# Substitutions in a minibinder against a GH16 domain-containing protein

The target is a GH16 domain-containing protein from Actinomycetes.

Target sequence: MNPAKWATCYPWNDGGCTNRGSGEVEWYLPSQVAVAGGTATLSAVRKDTAGTDGKVYPWLSGMLSTGAPSTNADTRFAFTYGYAEALIKMPAQDLLFPAFWLLPADRPWPPEIDIVEIIGSRTRAWMTLHWKDAAGILQSQHGTYGPVDFSADYHDFAIAWEPSSLTWYVDGVPRFSITDPSVVPSTPMELLFTLAIGIPRPPPTGVDDGTMSIRHVRVWQK

Starting binder sequence: MSKEEKALKKVEKLIREQKSEEIIKFIKKLSKDEIKYIKKNIDYNLKRNFISLVGFVMPDYMNSKVTVSESPEELAKKNGLKLYDLSFDEDN

Structure prediction before any mutation:
Amino acid sequence: MNPAKWATCYPWNDGGCTNRGSGEVEWYLPSQVAVAGGTATLSAVRKDTAGTDGKVYPWLSGMLSTGAPSTNADTRFAFTYGYAEALIKMPAQDLLFPAFWLLPADRPWPPEIDIVEIIGSRTRAWMTLHWKDAAGILQSQHGTYGPVDFSADYHDFAIAWEPSSLTWYVDGVPRFSITDPSVVPSTPMELLFTLAIGIPRPPPTGVDDGTMSIRHVRVWQK
Amino acid sequence: MSKEEKALKKVEKLIREQKSEEIIKFIKKLSKDEIKYIKKNIDYNLKRNFISLVGFVMPDYMNSKVTVSESPEELAKKNGLKLYDLSFDEDN
Repeated sequence: MNPAKWATCYPWNDGGCTNRGSGEVEWYLPSQVAVAGGTATLSAVRKDTAGTDGKVYPWLSGMLSTGAPSTNADTRFAFTYGYAEALIKMPAQDLLFPAFWLLPADRPWPPEIDIVEIIGSRTRAWMTLHWKDAAGILQSQHGTYGPVDFSADYHDFAIAWEPSSLTWYVDGVPRFSITDPSVVPSTPMELLFTLAIGIPRPPPTGVDDGTMSIRHVRVWQK
Repeated sequence: MSKEEKALKKVEKLIREQKSEEIIKFIKKLSKDEIKYIKKNIDYNLKRNFISLVGFVMPDYMNSKVTVSESPEELAKKNGLKLYDLSFDEDN
């Protein structure tokens, strides 16, 4: 794994991290990221894990980000407009929460572009834009596609991001679009892959692990 | 309160109280118009939970419709895009 391009945590890491305030119940550690044969594999396991914040998290998991190495550093890679894609083999277990998504490199959130989220069922892809409207109110718009067993093989998930539109693709076919230029993000965004846990709810007893495998991460930009 | 407003309040209550069996049963009985109203008006912090529950209960009902046919290749060519390959090394 090239550390000049990829981190295994959010910028607020101290030997590990989580997405605070999200309702997620994982702690992310570099140990859960493996790179071999052109594939990055994120592994989640039900294992009580002490966070550096003094809390115990019931899940240990992995993530990848092109974001900054710390809160005071520059992003490793961000782009504004273009096309981003990855081949992903999703976990075989329901109620793990894998995602491929974009966050602002400049730190103010929103906007957020979720290229794909698996929420509850491994057979349904969710595609989402989050923004703050002119009144300062948080908004989101969700698209969806399925049923397809996204765990059975690799699938291509992509976003086309133009000044006036967003188009989400699954396996090269458009599945959702937003064509309102007033909501389309216009600032640099960085890439994330997260195998999160707890959304929409924690997995039941008997779901104790899972993996997300990622290949061929490509960005096309001017 | 309208029928849709009553449905919205009940959905929000059941999600907040984590009443899994009750919310599933209630969503199964919602009309298309009630679902549309709830998607538009539900508390932002509950929206993801609601839409995922609808997707679980009514999987074919929720697929987005898209009329745009532009391929990713057409988009890249139209805009003169250049490749930035962020793929992982094969030697590990």

All structures and binding effects described here are computed, not measured.

## V66I+L75D

Binder loop residue V66 rests on target P174, R175 and F176, and helical L75 on target Y83 and E162. Predicted affinity falls sharply. The variant has no reliable pose; aspartate may be repelled by target E162, though neither substitution is tested alone.

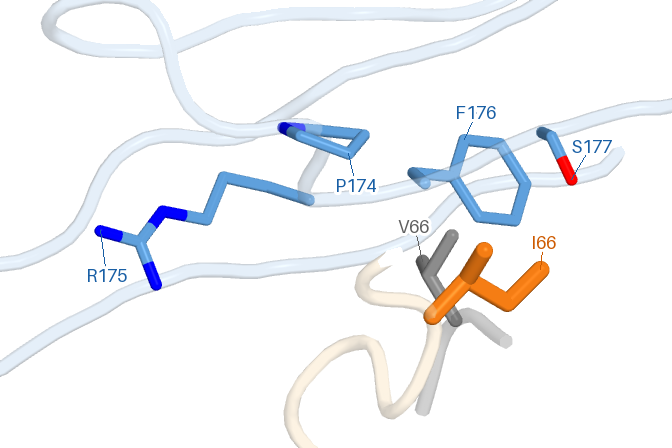
V66I near target P174, R175 and F176, with the old side chain gray, the new one orange and target residues blue. Only one of the repeated predictions is pictured each time, with dashes for its possible hydrogen bonds; only those that persist from model to model count as bonds in the text.

## D60Q+F88E

In the binder's loops, D60 grazes target R124 and P147, while F88 fills a hydrophobic pocket including target W6, V35, I214 and V217. The pair is predicted to be very harmful. No dependable complex emerges, plausibly because burying glutamate is costly.

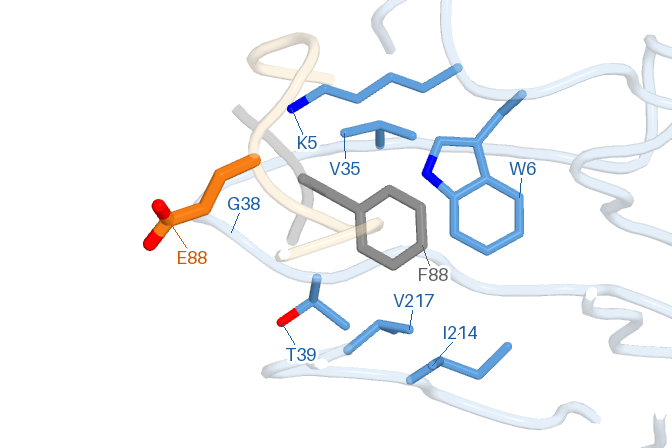
F88E, laid onto the earlier pose, among target W6, V35, I214 and V217.

## L81T+Y84M

Binder L81 lies against target W220, Q221 and K222; strand residue Y84 contacts target F77 and Q221 and pairs backbones with V219. Computed binding goes down. M84 keeps the pairing but loses Q221, and T81 hardly reaches the target, suggesting that lost packing matters.

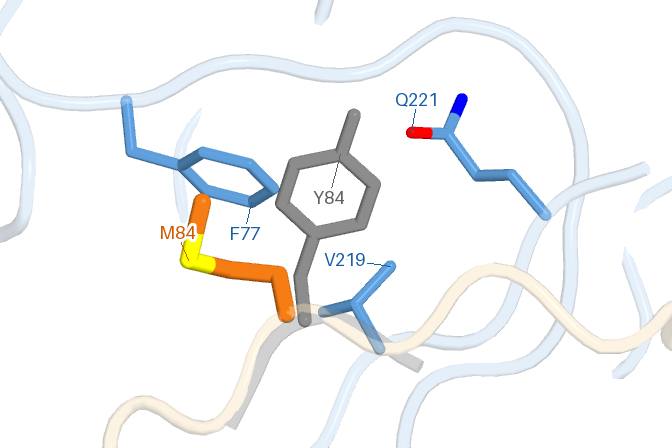
Y84M beside target F77, V219 and Q221.

## N49S+Y84P

Binder N49, in helix 4, touches target P200, and Y84 shares backbone hydrogen bonding with target V219. Predicted binding is greatly reduced. The pose becomes uncertain, probably because proline lacks the amide hydrogen used in strand pairing, although N49S may contribute.

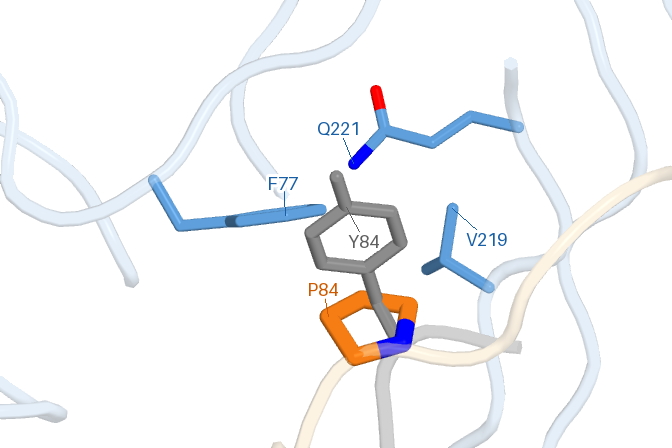
Y84P with target F77, V219 and Q221.

## N49I+N79F

Binder N49 contacts target P200, while N79 in helix 5 skims target K222. Predicted affinity falls. F79 packs against target E162 and K222, but I49 holds no lasting contact. Losing P200 or placing a nonpolar ring among charges could be responsible.

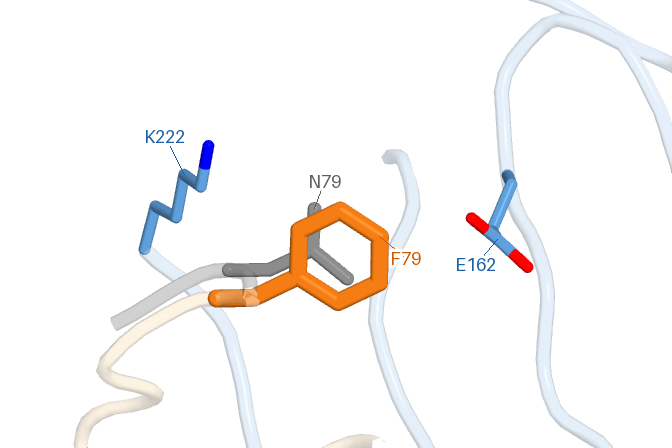
N79F near target E162 and K222.

## F88P

Binder F88 occupies the pocket around target W6, V35 and V217. The substitution is predicted to be harmless, without displacing the running best. Proline retains target V35, A40 and V217, so a smaller nonpolar residue appears sufficient.

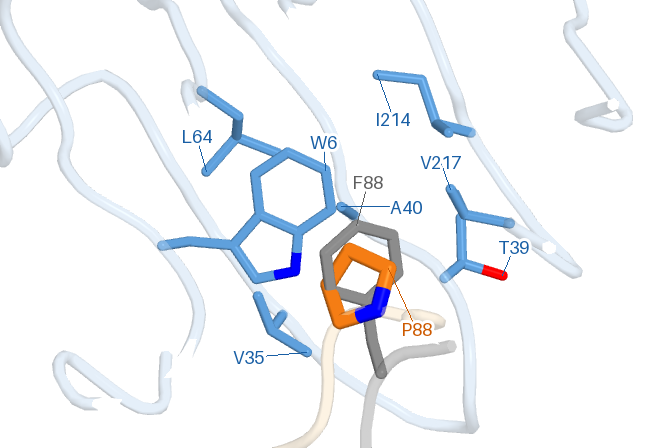
F88P among target W6, V35, A40 and V217.

## K39Y

K39, in binder helix 3, has no persistent target contact. Computed binding goes up, making this variant the running best. Tyrosine packs against target H142 and hydrogen-bonds to its side chain and backbone, likely adding an anchor through its ring and hydroxyl.

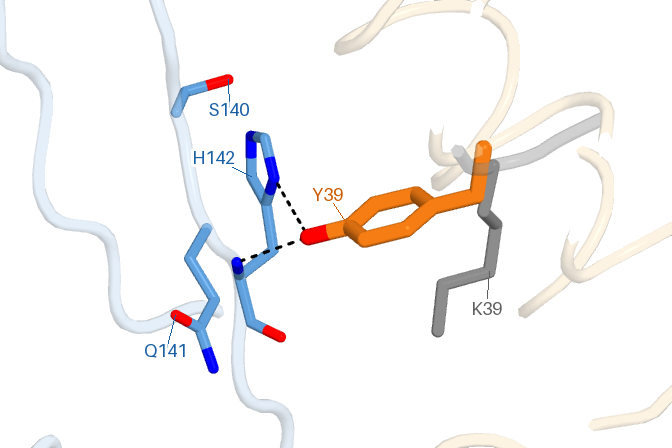
K39Y beside target S140, Q141 and H142.

## V68Q

Binder loop residue V68 only brushes target P174. Predicted binding is essentially unchanged, and valine stays. Glutamine finds no stable partner, consistent with a peripheral position.

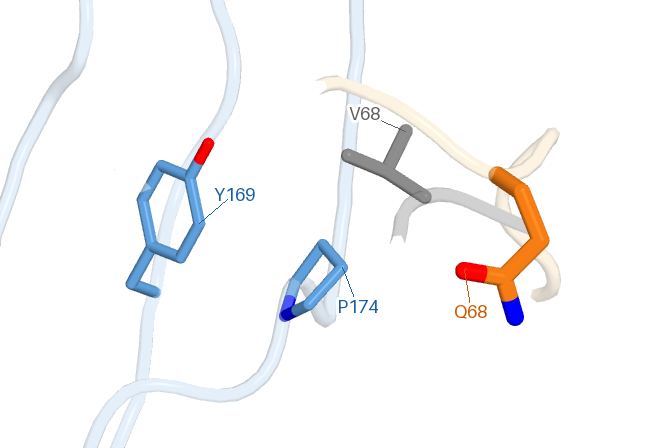
V68Q near target Y169 and P174.

## E70D

In the same binder loop, E70 lightly touches target Y169. Predicted affinity holds about level, so E70 remains. Aspartate keeps both the charge and the marginal contact, which may explain the tolerance.

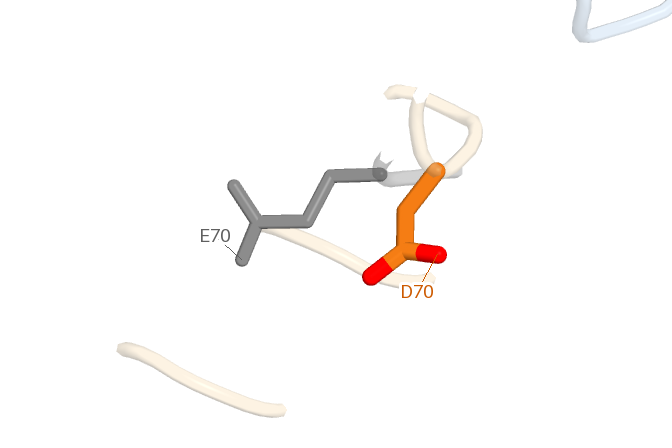
E70D, with no target residue close enough to draw.

## L75F+K82E

In the running best, binder L75 touches target A160, and K82 pairs backbones with target Q221. Predicted binding is improved, and both substitutions carry forward. F75 spreads across target G82, Y83, A160, W161 and E162, while E82 preserves the pairing. Broader aromatic packing is a plausible cause, but is not separated from the charge reversal.

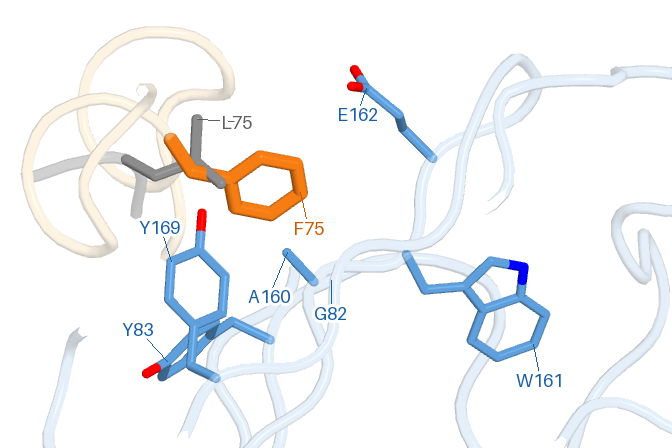
L75F against target G82, Y83, A160, W161 and E162.

## E82N+S87Y

Binder E82 and S87 hydrogen-bond to the target backbone at Q221 and V217, respectively. Together the substitutions are predicted to be harmful. N82 keeps its pairing, whereas Y87 trades V217 for a backbone bond to target W6, which binder L86 loses. The bulky ring may shift the binder's tail.

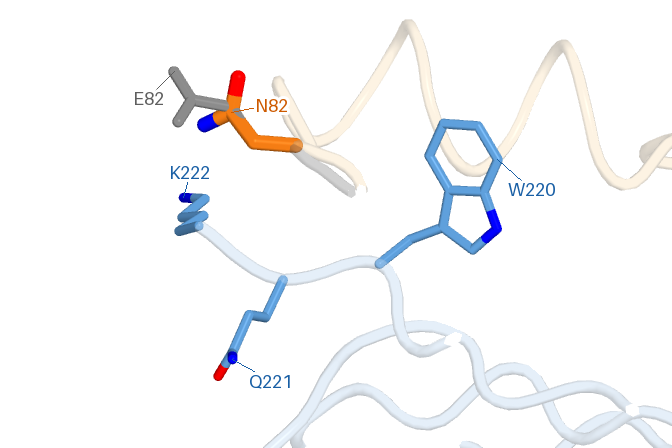
E82N beside target W220, Q221 and K222.

## R48I+V66T

Binder R48, in helix 4, contacts target F97, I119 and I199 and forms a salt bridge with E117; binder V66 lies on target P174 through F176. Predicted affinity rises, and the pair joins the running best. I48 gives up F97 and the salt bridge but keeps both target isoleucines, while T66 adds a hydrogen bond to target S177. A better nonpolar match, the added bond or both may account for the gain.

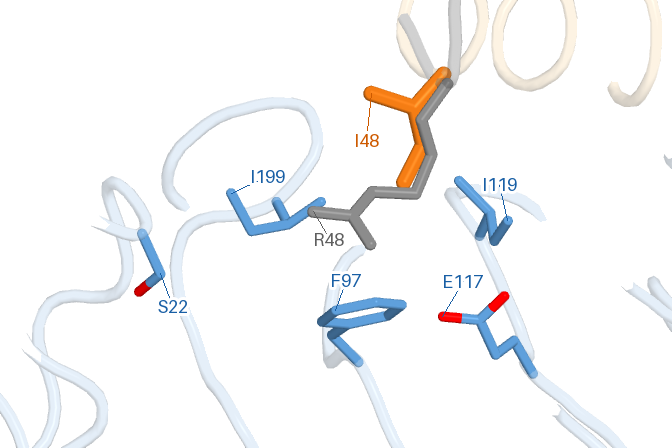
R48I among target F97, E117, I119 and I199.

## M58Y+N63K

Binder loop residues M58 and N63 both hydrogen-bond to target R124, and N63 also engages target Y145 and G146. Computed binding goes down. Y58 loses regular contact and K63 merely grazes the surface, perhaps because lysine's charge suits the nearby arginine poorly.

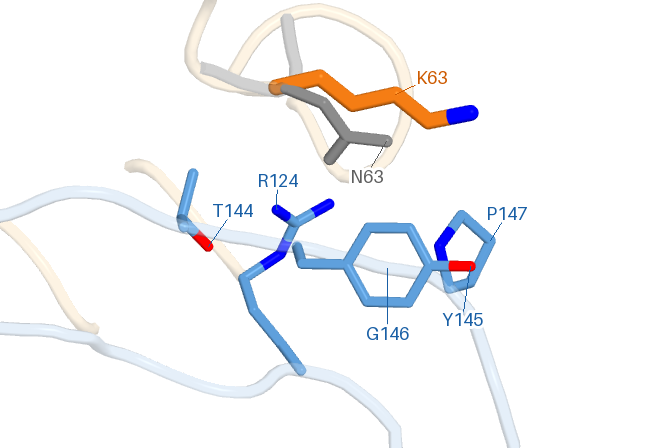
N63K near target R124, Y145 and G146.

## L86M

In the binder's tail, L86 nestles among target K5, W6, F77, L191 and V217. Computed binding stays about the same, and leucine is retained. Methionine preserves most of the packing and the V217 backbone pairing, apparently serving as a comparable hydrophobic filler.

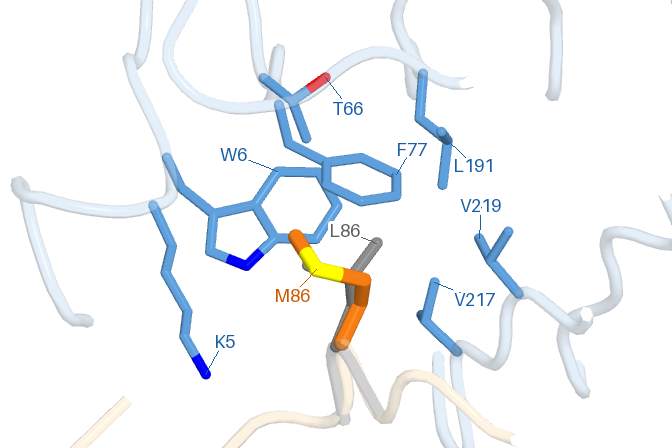
L86M among target K5, W6, F77, L191 and V217.

## Y44M+F75T

Binder Y44, in helix 4, hydrogen-bonds to target H130 and lies along L138 through S140; binder F75 covers the patch around target Y83. Predicted affinity falls steeply. No trustworthy pose remains, possibly because aromatic contacts are removed at separate sites together.

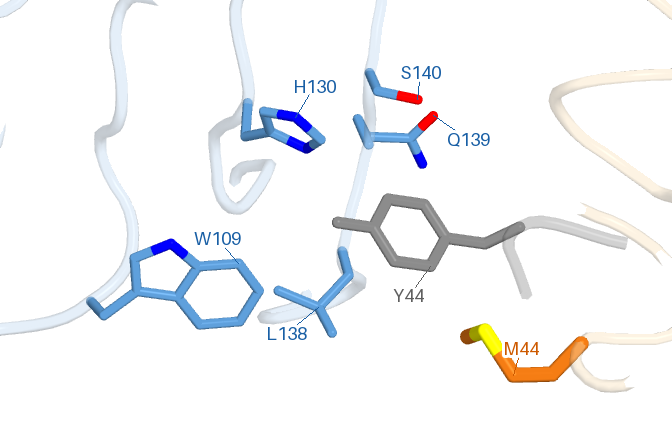
Y44M, laid onto the earlier pose, near target H130, L138, Q139 and S140.

## Y44E+S64G

Binder Y44 bonds to target H130, while loop residue S64 bonds to the target T144 backbone and touches G143 and F176. Predicted binding is reduced. E44 forms a salt bridge with target K132, G64 pairs with target H142, and binder Y39 loses H142. The new bonds seem insufficient to offset this rearrangement.

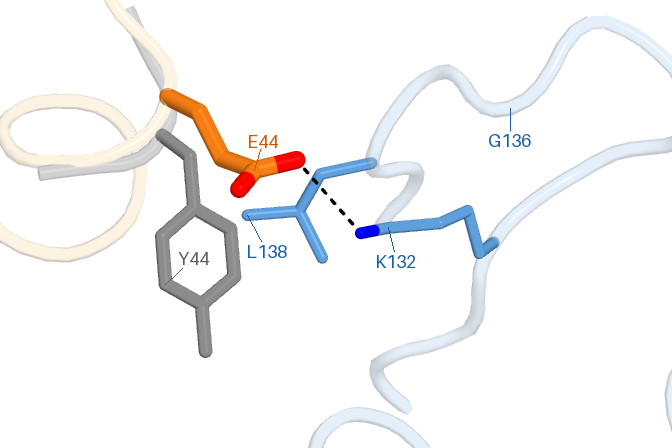
Y44E near target K132, G136 and L138, with the old binder laid onto the new pose.

## Y44E+L86M

Binder Y44 sits by target H130 and L138, and binder L86 by target W6 and F77. This combination is predicted to be strongly harmful. M86 keeps most contacts, but E44 has no consistent partner and binder Y39 again loses target H142. Since L86M alone is neutral, Y44E is the likelier cause.

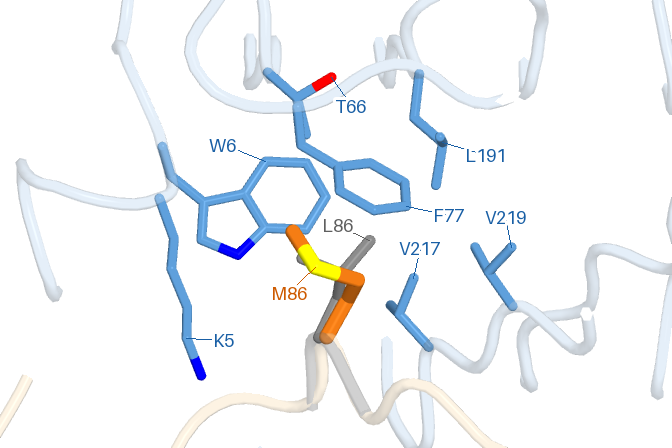
L86M with target K5, W6, F77 and V217.

## The final design

The overall best carries K39Y+R48I+V66T+L75F+K82E. Its predicted binding is greatly improved over the start, with a confidently modelled interface.

Final binder sequence: MSKEEKALKKVEKLIREQKSEEIIKFIKKLSKDEIKYIYKNIDYNLKINFISLVGFVMPDYMNSKTTVSESPEEFAKKNGLELYDLSFDEDN

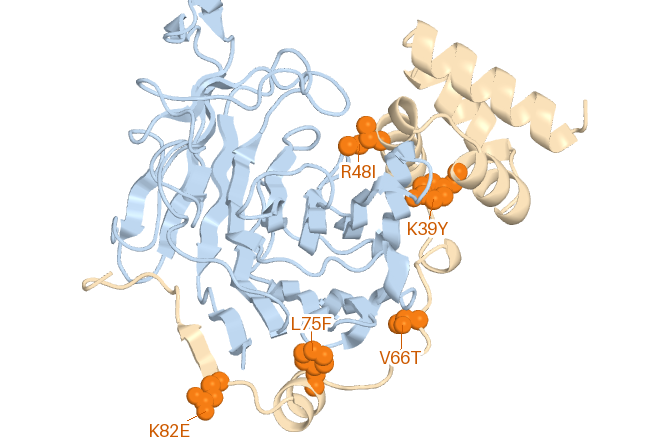
The final complex, with the target pale blue, the binder pale orange and side chains that differ from the start as orange spheres.

## What this target wants from a binder

On the binder's helices, the predictions favor tyrosines at 39 and 44, hydrogen-bonding to target H142 and H130. They also favor isoleucine at 48 against target I119 and I199, threonine at loop position 66 near target S177, and phenylalanine at 75 over target Y83 and A160, although each of these three gains comes within a pair.

Along the binder's extended portion, they favor keeping N63 and S64 for hydrogen bonding, large side chains at 81 and 84, and nonpolar ones at 86 and 88. Backbone pairing with target V217, V219 and Q221 appears to secure the tail, while binder positions 68 and 70 tolerate the substitutions tried.

Judging from paired substitutions, the binder features to avoid are acidic residues at 44, 75 or 88, threonine at 75, lysine at 63, a bulky ring at 87 and proline in the strand at 84.